Side-chain replacements in an antibody against a phage tail assembly protein

The target was a phage tail assembly protein, possibly a single domain of it, and the binder was an antibody Fv.

Target sequence: MSEKKQNKAMQVATSEAVDERVYTLSRPFSFEGKEYTELVLDFDSLSGGDLLSCESQLKTVTDANEFIPMKEISKPYLALVVARAAKVPVELIQNLPAKDFSKVTLRAQNFLLT

Starting antibody: VH: EVQLVESGGGLIQPGGSLRLSCAASGLTFRGQRLSWVRQAPGKGLEWVSVIIKGDRTYYADSVKGRFTISRDNSKNTLYLQMNSLRAEDTAVYYCARLNFPRNSWGQGTLVTVSS VL: DIQMTQSPSSLSASVGDRVTITCQASQDVEEALNWYQQKPGKAPKLLIYDADDLATGVPSRFSGSGSGTDFTFTISSLQPEDIATYYCQQFLEFPYTFGQGTRLEIK

Computed backbone of the complex, before any changes:
Amino acid sequence: MSEKKQNKAMQVATSEAVDERVYTLSRPFSFEGKEYTELVLDFDSLSGGDLLSCESQLKTVTDANEFIPMKEISKPYLALVVARAAKVPVELIQNLPAKDFSKVTLRAQNFLLT
Amino acid sequence: EVQLVESGGGLIQPGGSLRLSCAASGLTFRGQRLSWVRQAPGKGLEWVSVIIKGDRTYYADSVKGRFTISRDNSKNTLYLQMNSLRAEDTAVYYCARLNFPRNSWGQGTLVTVSS
Amino acid sequence: DIQMTQSPSSLSASVGDRVTITCQASQDVEEALNWYQQKPGKAPKLLIYDADDLATGVPSRFSGSGSGTDFTFTISSLQPEDIATYYCQQFLEFPYTFGQGTRLEIK
């Protein structure tokens, strides 16, 4: 059993409300001198303007000549949306362990396809 | 609280057409990701189609070109237009919102394609 | 298209047993895998999403694990109400695809 699953089960067992926006990292993650144990993924606070800003930034983190036909499933775009929702630099998201990166970008995908 | 109700199923001959409807209560369809999933009698689940934000649509290969998903937001209703029906399209068709951490399914409507 | 293959196709177990079902994807699906329970005559119900996260209101005896191509669904202590067919489903890309299902019965 992963430590993440055990932590989620313990939170439920304490009867405190679980904030579904909170993503608990698989292990503590250090970035630019700060340690993160969780990310608050507040997708509902994002405006259309935020999403358009993510689109504009996409060319700065991908090959400008790359065609991206459906941004809602594009990992580079999803990482930008995650970063904005969590109020962290996109470089933090890009440097997460692969499992954490996959799970947070899948949450962004779920939000965008809804 | 959220209820999805399918209708429009029935018996049809091969090559025929049929339109399924899915009415919602407790949920506004506008902007929602909505799917059709089918299950042939005694068989497993097969995802059929989805409509997402911006009315973009995607289909399983087995129905592409024959089925069209659409919605009417003013009626809060999802549709599946099925053309050129084949025997292998015989199934219970579910309307579903496949979100997590929970999703919503209708009760299903039976389509039988038989000579 | 991504094919999902479940094992076993059916199984029989006693109340209190640990039950394990596996699902294999034809290509890397990351963590984009859900598990569903379907009882006879009813619509499917989401149990596990994102490979290992419990859906709302689902008992903790249900769990999932795995990533990439190999996934496992576990019932830690089988209960009589767990008689059902279980499906895995990938959601990494369209078309979404389900495994063929695993029918679980109580001895």

The site was mostly helical. It ran from the basic Lys99 and Lys103 past Leu106 and Asn110 to Leu113, beside a loop carrying Met70 and Glu72. Antibody residues are marked H: (heavy) or L: (light), numbered sequentially along each chain, and target residues have no prefix. All structures and changes in binding were predicted by computation, and none was confirmed by measurement.

Variant 1 combined H:Gly31Tyr + H:Tyr58Met + H:Phe100Gln + L:Asp52Glu. Originally, H:Gly31 grazed Thr114, H:Tyr58 lay against Met70, H:Phe100 rested on Asn110, and L:Asp52 formed a salt bridge with Lys103. The predicted association deteriorated sharply. No reliable pose emerged, and the loss could not be assigned to any one replacement.

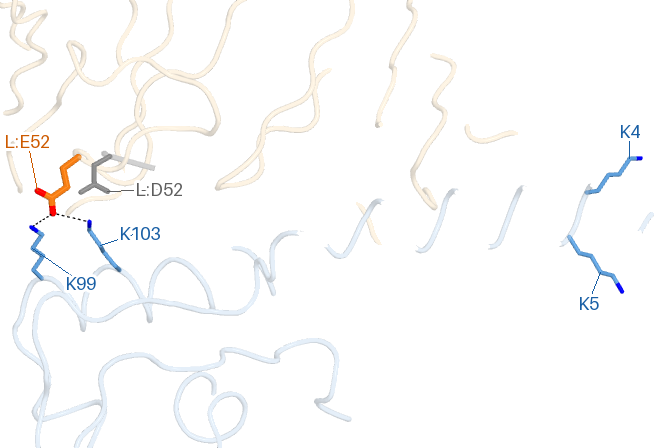
L:Asp52Glu near Lys99 and Lys103, with the old side chain gray, the new one orange and target residues blue. Here and below, any dashes link polar atoms that lie close in one sampled model; some don't hold up in repeat predictions, and the text doesn't count them.

Variant 2 made H:Arg33Phe + H:Arg56Phe + H:Phe100Leu + L:Leu92Gly. H:Arg33 had hydrogen-bonded to Asn110 and packed against Leu113, while H:Arg56 met Met70 and paired with Glu72. H:Phe100 contacted Asn110, and L:Leu92 brushed Leu106 and Gln109. Binding was expected to be far weaker than the running best's. The pose was uncertain, so the loss of the arginines' polar contacts was only one possible cause.

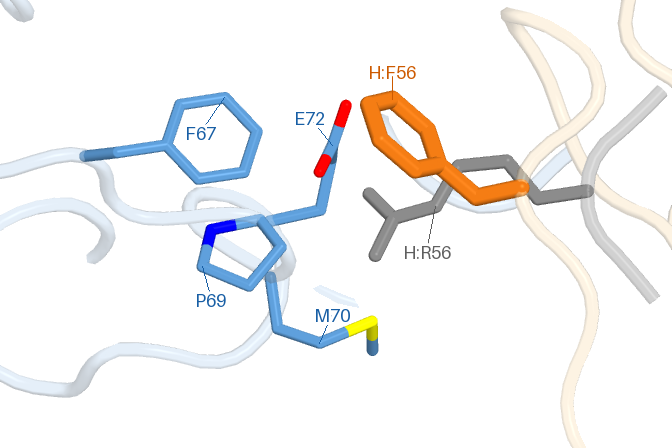
H:Arg56Phe with Phe67, Pro69, Met70 and Glu72.

Variant 3 carried H:Tyr58Phe + H:Asn99Tyr + H:Phe100Ser + L:Phe91Val. The old residues touched, respectively, Met70, the edges of Asn110 and Thr114, Asn110, and Leu106. The prediction was a much looser binder, without a dependable pose. Aromatic rings offer broad packing surfaces, and removing them from H:100 and L:91 together may have contributed.

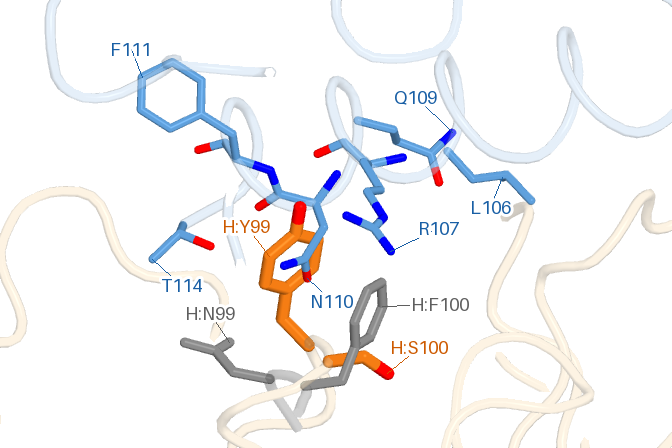
H:Asn99Tyr + H:Phe100Ser laid onto the earlier design's pose, near Leu106, Asn110 and Thr114.

Variant 4 was H:Gln32Asn, at a CDR-H1 residue that just reached Thr114. The modelled association seemed to hold. Asparagine kept the amide on a shorter side chain and made the same faint contact, suggesting that the extra length mattered little. The starting design remained the running best.

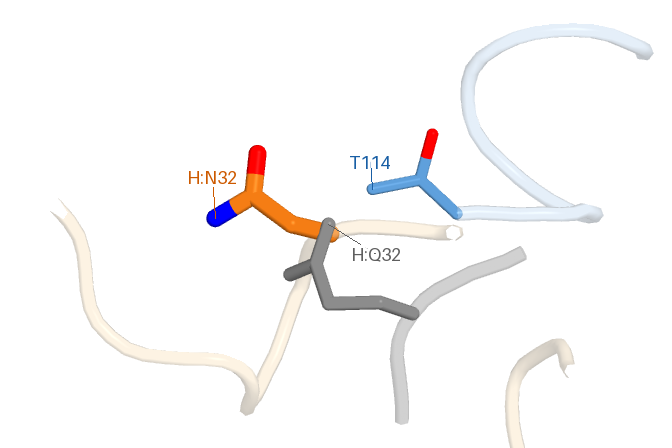
H:Gln32Asn beside Thr114.

Variant 5, L:Phe91Lys, replaced the CDR-L3 ring lying against Leu106. Expected binding fell far below the running best's, and the antibody could not be placed reliably. A flexible, charged side chain was probably a poor partner for leucine, particularly on an already basic helix.

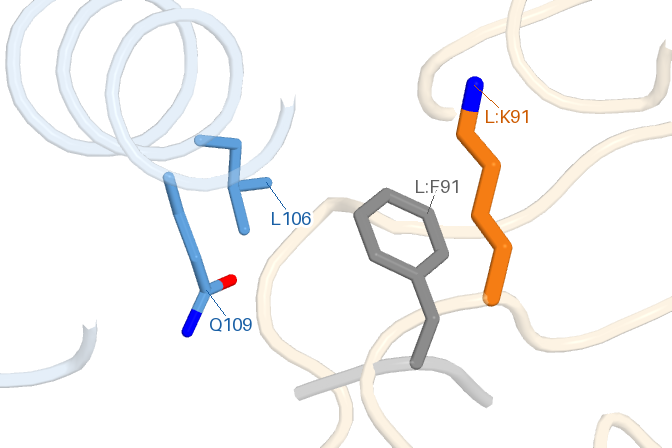
L:Phe91Lys with Leu106 and Gln109.

Variant 6, H:Asn99Arg, changed a CDR-H3 residue that lightly touched Asn110 and Thr114. The binder was predicted to be much looser, with no trustworthy pose. Arginine's length or charge may not have fitted here, although the sparse original contacts did not explain so large a loss.

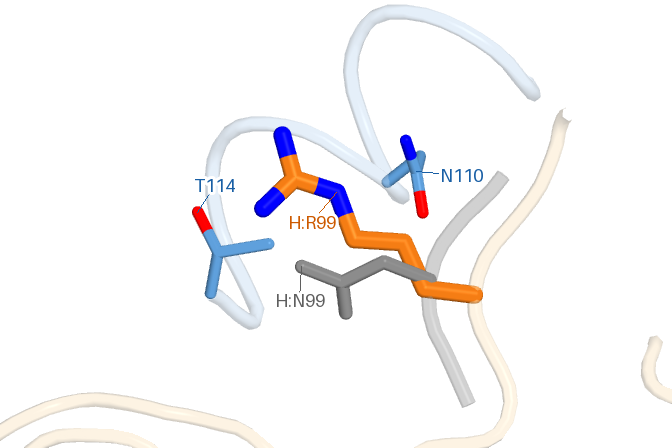
H:Asn99Arg with Asn110 and Thr114.

Variant 7 joined H:Tyr58Ile + L:Phe91Pro, replacing the rings against Met70 and Leu106. The computed association deteriorated plainly, and the pose was unresolved. Both new residues were nonpolar but smaller, and proline also restricts the backbone. Lost packing or an altered loop could have been responsible.

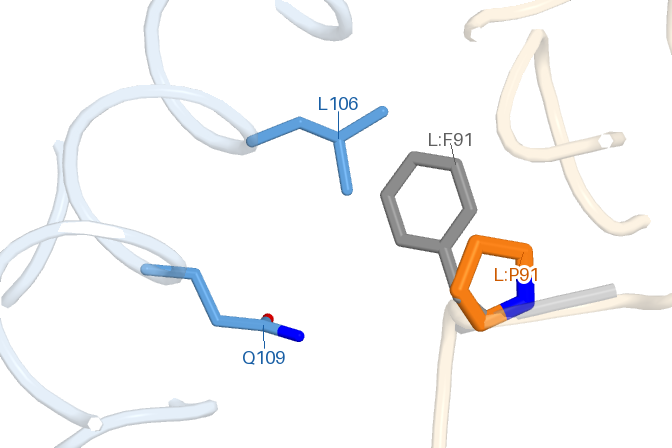
L:Phe91Pro with Leu106 and Gln109.

Variant 8 was L:Asp53Asn, at a CDR-L2 residue that formed a salt bridge with Lys103. Binding was expected to be far weaker than the running best's, and no convincing pose was found. Asparagine has nearly the shape of aspartate without its charge, so the negative charge probably mattered.

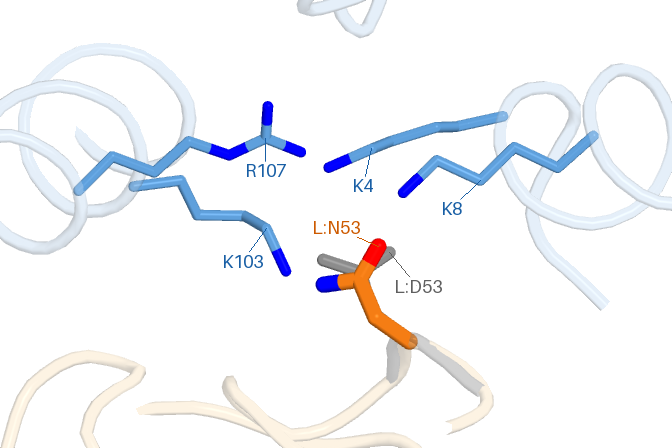
L:Asp53Asn laid onto the earlier design's pose, near Lys103 and Arg107.

Variant 9 tested H:Gly31Tyr alone, where glycine had skimmed Thr114. The prediction was a far looser binder with an uncertain pose. Tyrosine may have crowded the interface or disfavored a backbone shape open to glycine. This replacement could by itself have accounted for the result of variant 1.

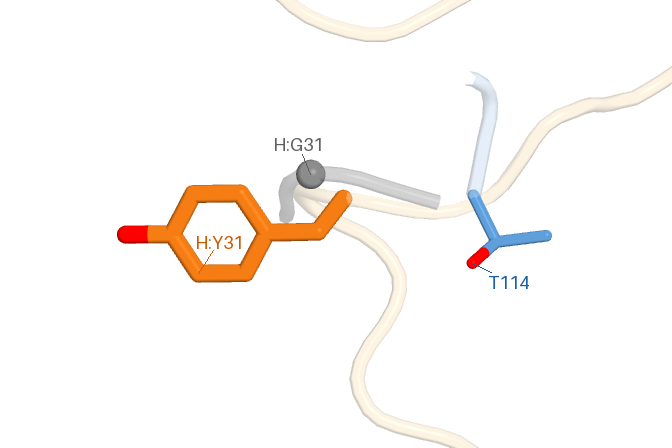
H:Gly31Tyr beside Thr114.

Variant 10, L:Phe91His, again changed the residue against Leu106. The predicted association improved, and this became the running best. Histidine touched Leu106 and Gln109 only lightly, while L:Asp50 gained packing against Leu106. Unlike lysine, valine or proline, histidine kept a flat aromatic ring. Its smaller, more polar form may have let neighboring residues settle better.

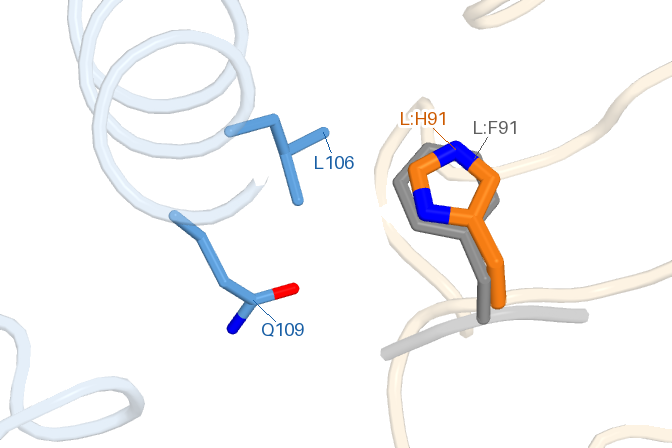
L:Phe91His with Leu106 and Gln109.

Variant 11 added H:Gln32Asn + L:Glu31Trp. In the running best, H:Gln32 brushed Leu113 and Thr114, while L:Glu31 hydrogen-bonded to Ser102 and lay against Lys103. Binding was expected to be stronger, and both replacements were carried forward. Tryptophan spread across Ala98, Lys99, Ser102 and Lys103, and asparagine grazed Thr114. Some contacts disappeared, including a backbone hydrogen bond from H:Phe100 to Asn110 and a salt bridge from L:Asp53 to Arg107. Since H:Gln32Asn had been neutral earlier, tryptophan was the likelier source of the gain, perhaps by covering the lysines' hydrocarbon stems.

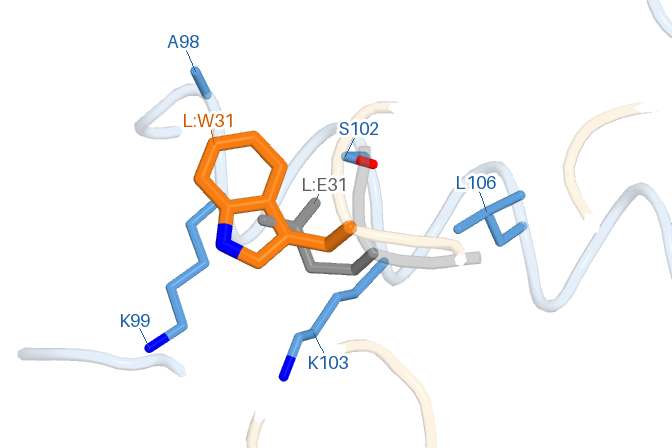
L:Glu31Trp with Ala98, Lys99, Ser102, Lys103 and Leu106.

Variant 12 introduced H:Arg33Met + H:Tyr58Phe + H:Phe100Arg + H:Asn103Asp. H:Arg33 had contacted Asn110 and Leu113, H:Tyr58 lay on Met70, H:Phe100 now only brushed Asn110, and H:Asn103 had no lasting contact. The binder was predicted to be tighter and became the running best. H:Met33 packed against Leu113 and Thr114, H:Phe58 stayed on Met70, and H:Asp103 remained out of contact. H:Arg100 rested on Asn110 and hydrogen-bonded to the Leu106 backbone. Asn110 lost its hydrogen bond to H:33 but gained one to H:Asn99. The group may have matched polar and nonpolar surfaces better, though no member could be credited alone.

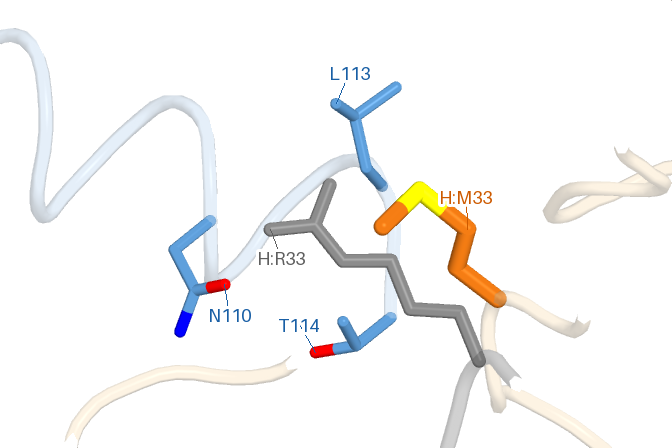
H:Arg33Met with Asn110, Leu113 and Thr114.

Variant 13 was H:Asn32Gln + H:Met33Lys, both beside Leu113 and Thr114, which asparagine grazed and methionine packed against. The modelled association seemed to hold, and the running best stayed. Glutamine lost contact, while lysine still lay on Leu113, presumably through its stem. H:Lys53 gained a backbone hydrogen bond with Leu113 and packing on Thr114, but H:Arg100 lost its contacts with Leu106 and Asn110 and approached the like-charged Arg107. These shifts may have cancelled out.

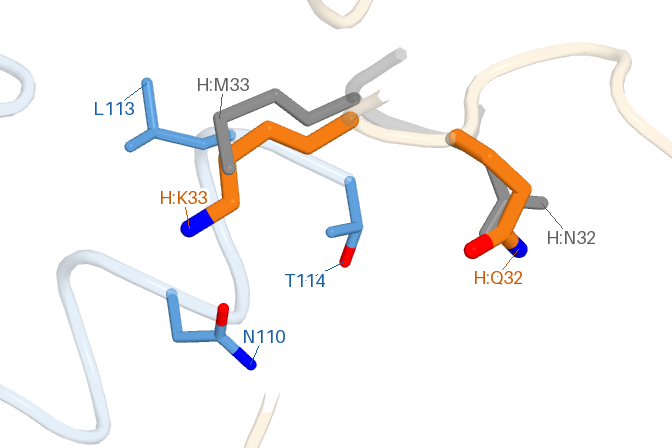
H:Asn32Gln + H:Met33Lys with Asn110, Leu113 and Thr114.

Variant 14 combined H:Asn32Arg + H:Arg100Phe + L:Trp31Phe + L:His91Phe. H:Asn32 had skimmed Leu113 and Thr114, H:Arg100 engaged Asn110 and the Leu106 backbone, L:Trp31 covered Ala98 and its helical neighbors, and L:His91 met Leu106. Expected binding was far weaker than the running best's. H:Arg32 made only glancing contact, H:Phe100 lost the hydrogen bond, and L:Phe31 no longer reached Ala98. A new backbone hydrogen bond from L:Phe91 to Gln109 and a restored salt bridge from L:Asp53 to Arg107 evidently did not compensate. The variant undid parts of each earlier gain, so the cause could not be isolated.

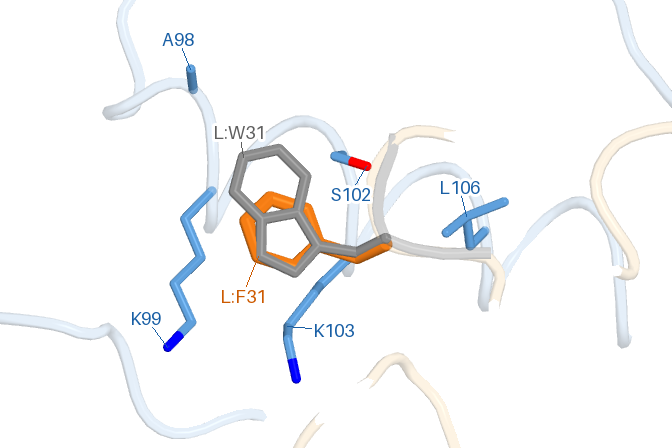
L:Trp31Phe with Ala98, Lys99, Ser102, Lys103 and Leu106.

Variant 15, H:Arg56Leu, changed the CDR-H2 residue paired with Glu72. The prediction put it on par with the running best, and it was not kept. Leucine made no stable contact, so the salt bridge appeared dispensable in this design. Exposed ion pairs often contribute little because water competes for both partners.

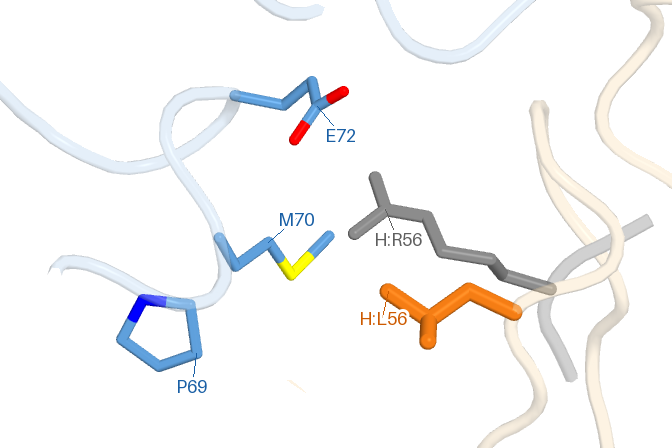
H:Arg56Leu with Pro69, Met70 and Glu72.

Variant 16, L:Asp53Gln, revisited the salt bridge to Lys103. The computed association deteriorated plainly. Glutamine only brushed the lysine, and L:Asp50 lost its packing there too. As with asparagine in variant 8, a neutral amide seemed unable to stand in for the carboxylate.

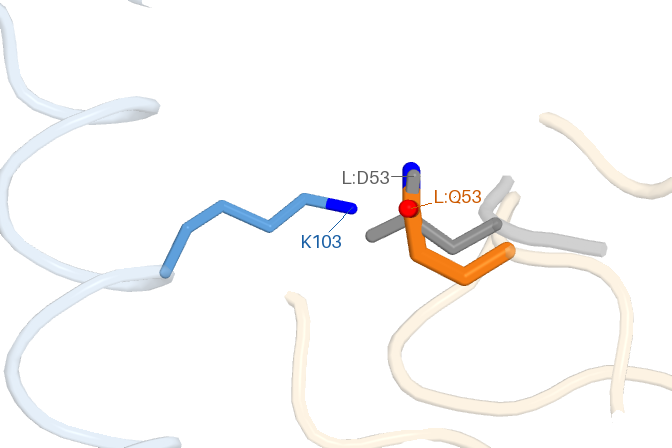
L:Asp53Gln beside Lys103.

Variant 17 was L:Asp52Tyr, where aspartate formed salt bridges with Lys99 and Lys103. Binding was expected to be far weaker than the running best's. Tyrosine packed against both lysines, and H:Arg56 gained a hydrogen bond to the Pro69 backbone. Packing near these lysines had suited L:31, but here it apparently could not replace charge pairing.

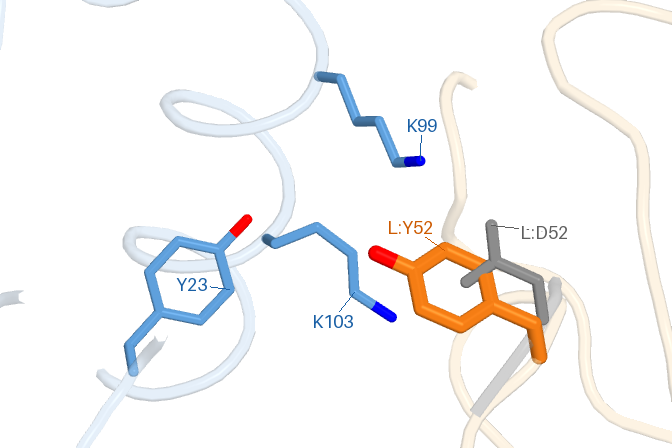
L:Asp52Tyr with Tyr23, Lys99 and Lys103.

Variant 18, H:Phe29Arg, changed a CDR-H1 residue with no persistent target contact. The binder was predicted to be tighter, and the replacement was kept. Arginine formed a salt bridge with Asp44. H:Asn32 also packed against Thr114 and hydrogen-bonded to its backbone, while H:Lys53 made a backbone hydrogen bond with Leu113, although L:Asp50 lost packing on Lys103. The new ion pair may have drawn this edge of the antibody closer to the target.

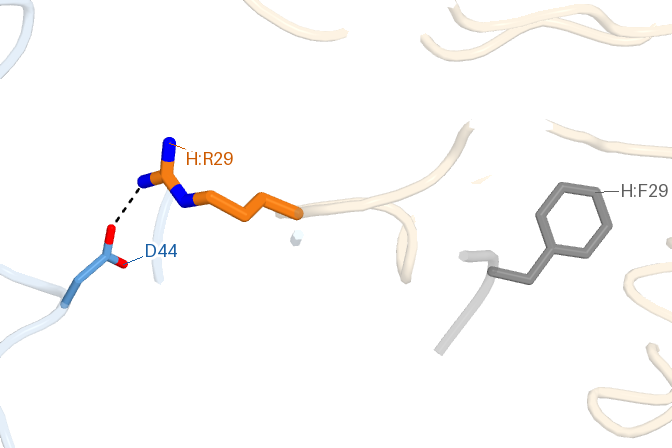
H:Phe29Arg beside Asp44, with the old binder laid onto the new pose.

Variant 18 was the best design overall, with a confidently modelled interface and far stronger predicted binding than the start. It carried H:Phe29Arg + H:Gln32Asn + H:Arg33Met + H:Tyr58Phe + H:Phe100Arg + H:Asn103Asp + L:Glu31Trp + L:Phe91His.

Final antibody: VH: EVQLVESGGGLIQPGGSLRLSCAASGLTRRGNMLSWVRQAPGKGLEWVSVIIKGDRTFYADSVKGRFTISRDNSKNTLYLQMNSLRAEDTAVYYCARLNRPRDSWGQGTLVTVSS VL: DIQMTQSPSSLSASVGDRVTITCQASQDVEWALNWYQQKPGKAPKLLIYDADDLATGVPSRFSGSGSGTDFTFTISSLQPEDIATYYCQQHLEFPYTFGQGTRLEIK

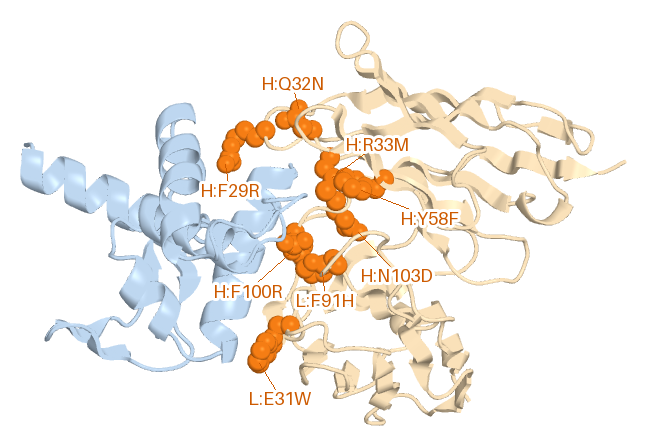
The whole final complex, with the target pale blue, the binder pale orange and side chains that differ from the start as orange spheres.

Against this target, the predictions favored acidic residues at L:52 and L:53 facing Lys99 and Lys103, with a broad tryptophan ring at L:31 lying along the same helix. They favored histidine at L:91 beside Leu106 and arginine at H:29 opposite Asp44. The final model also paired H:Arg30 with Asp44 and L:Glu30 with Lys75, though neither position was varied.

Less certain, because they arrived together, were methionine at H:33 against Leu113, phenylalanine at H:58 against Met70, and arginine at H:100 against Asn110. H:32 accepted either amide, and H:56 tolerated losing its salt bridge. The predictions argued against neutralizing L:Asp52 or L:Asp53, placing lysine at L:91, or putting bulky side chains in place of H:Gly31 and H:Asn99, however slight their contacts looked.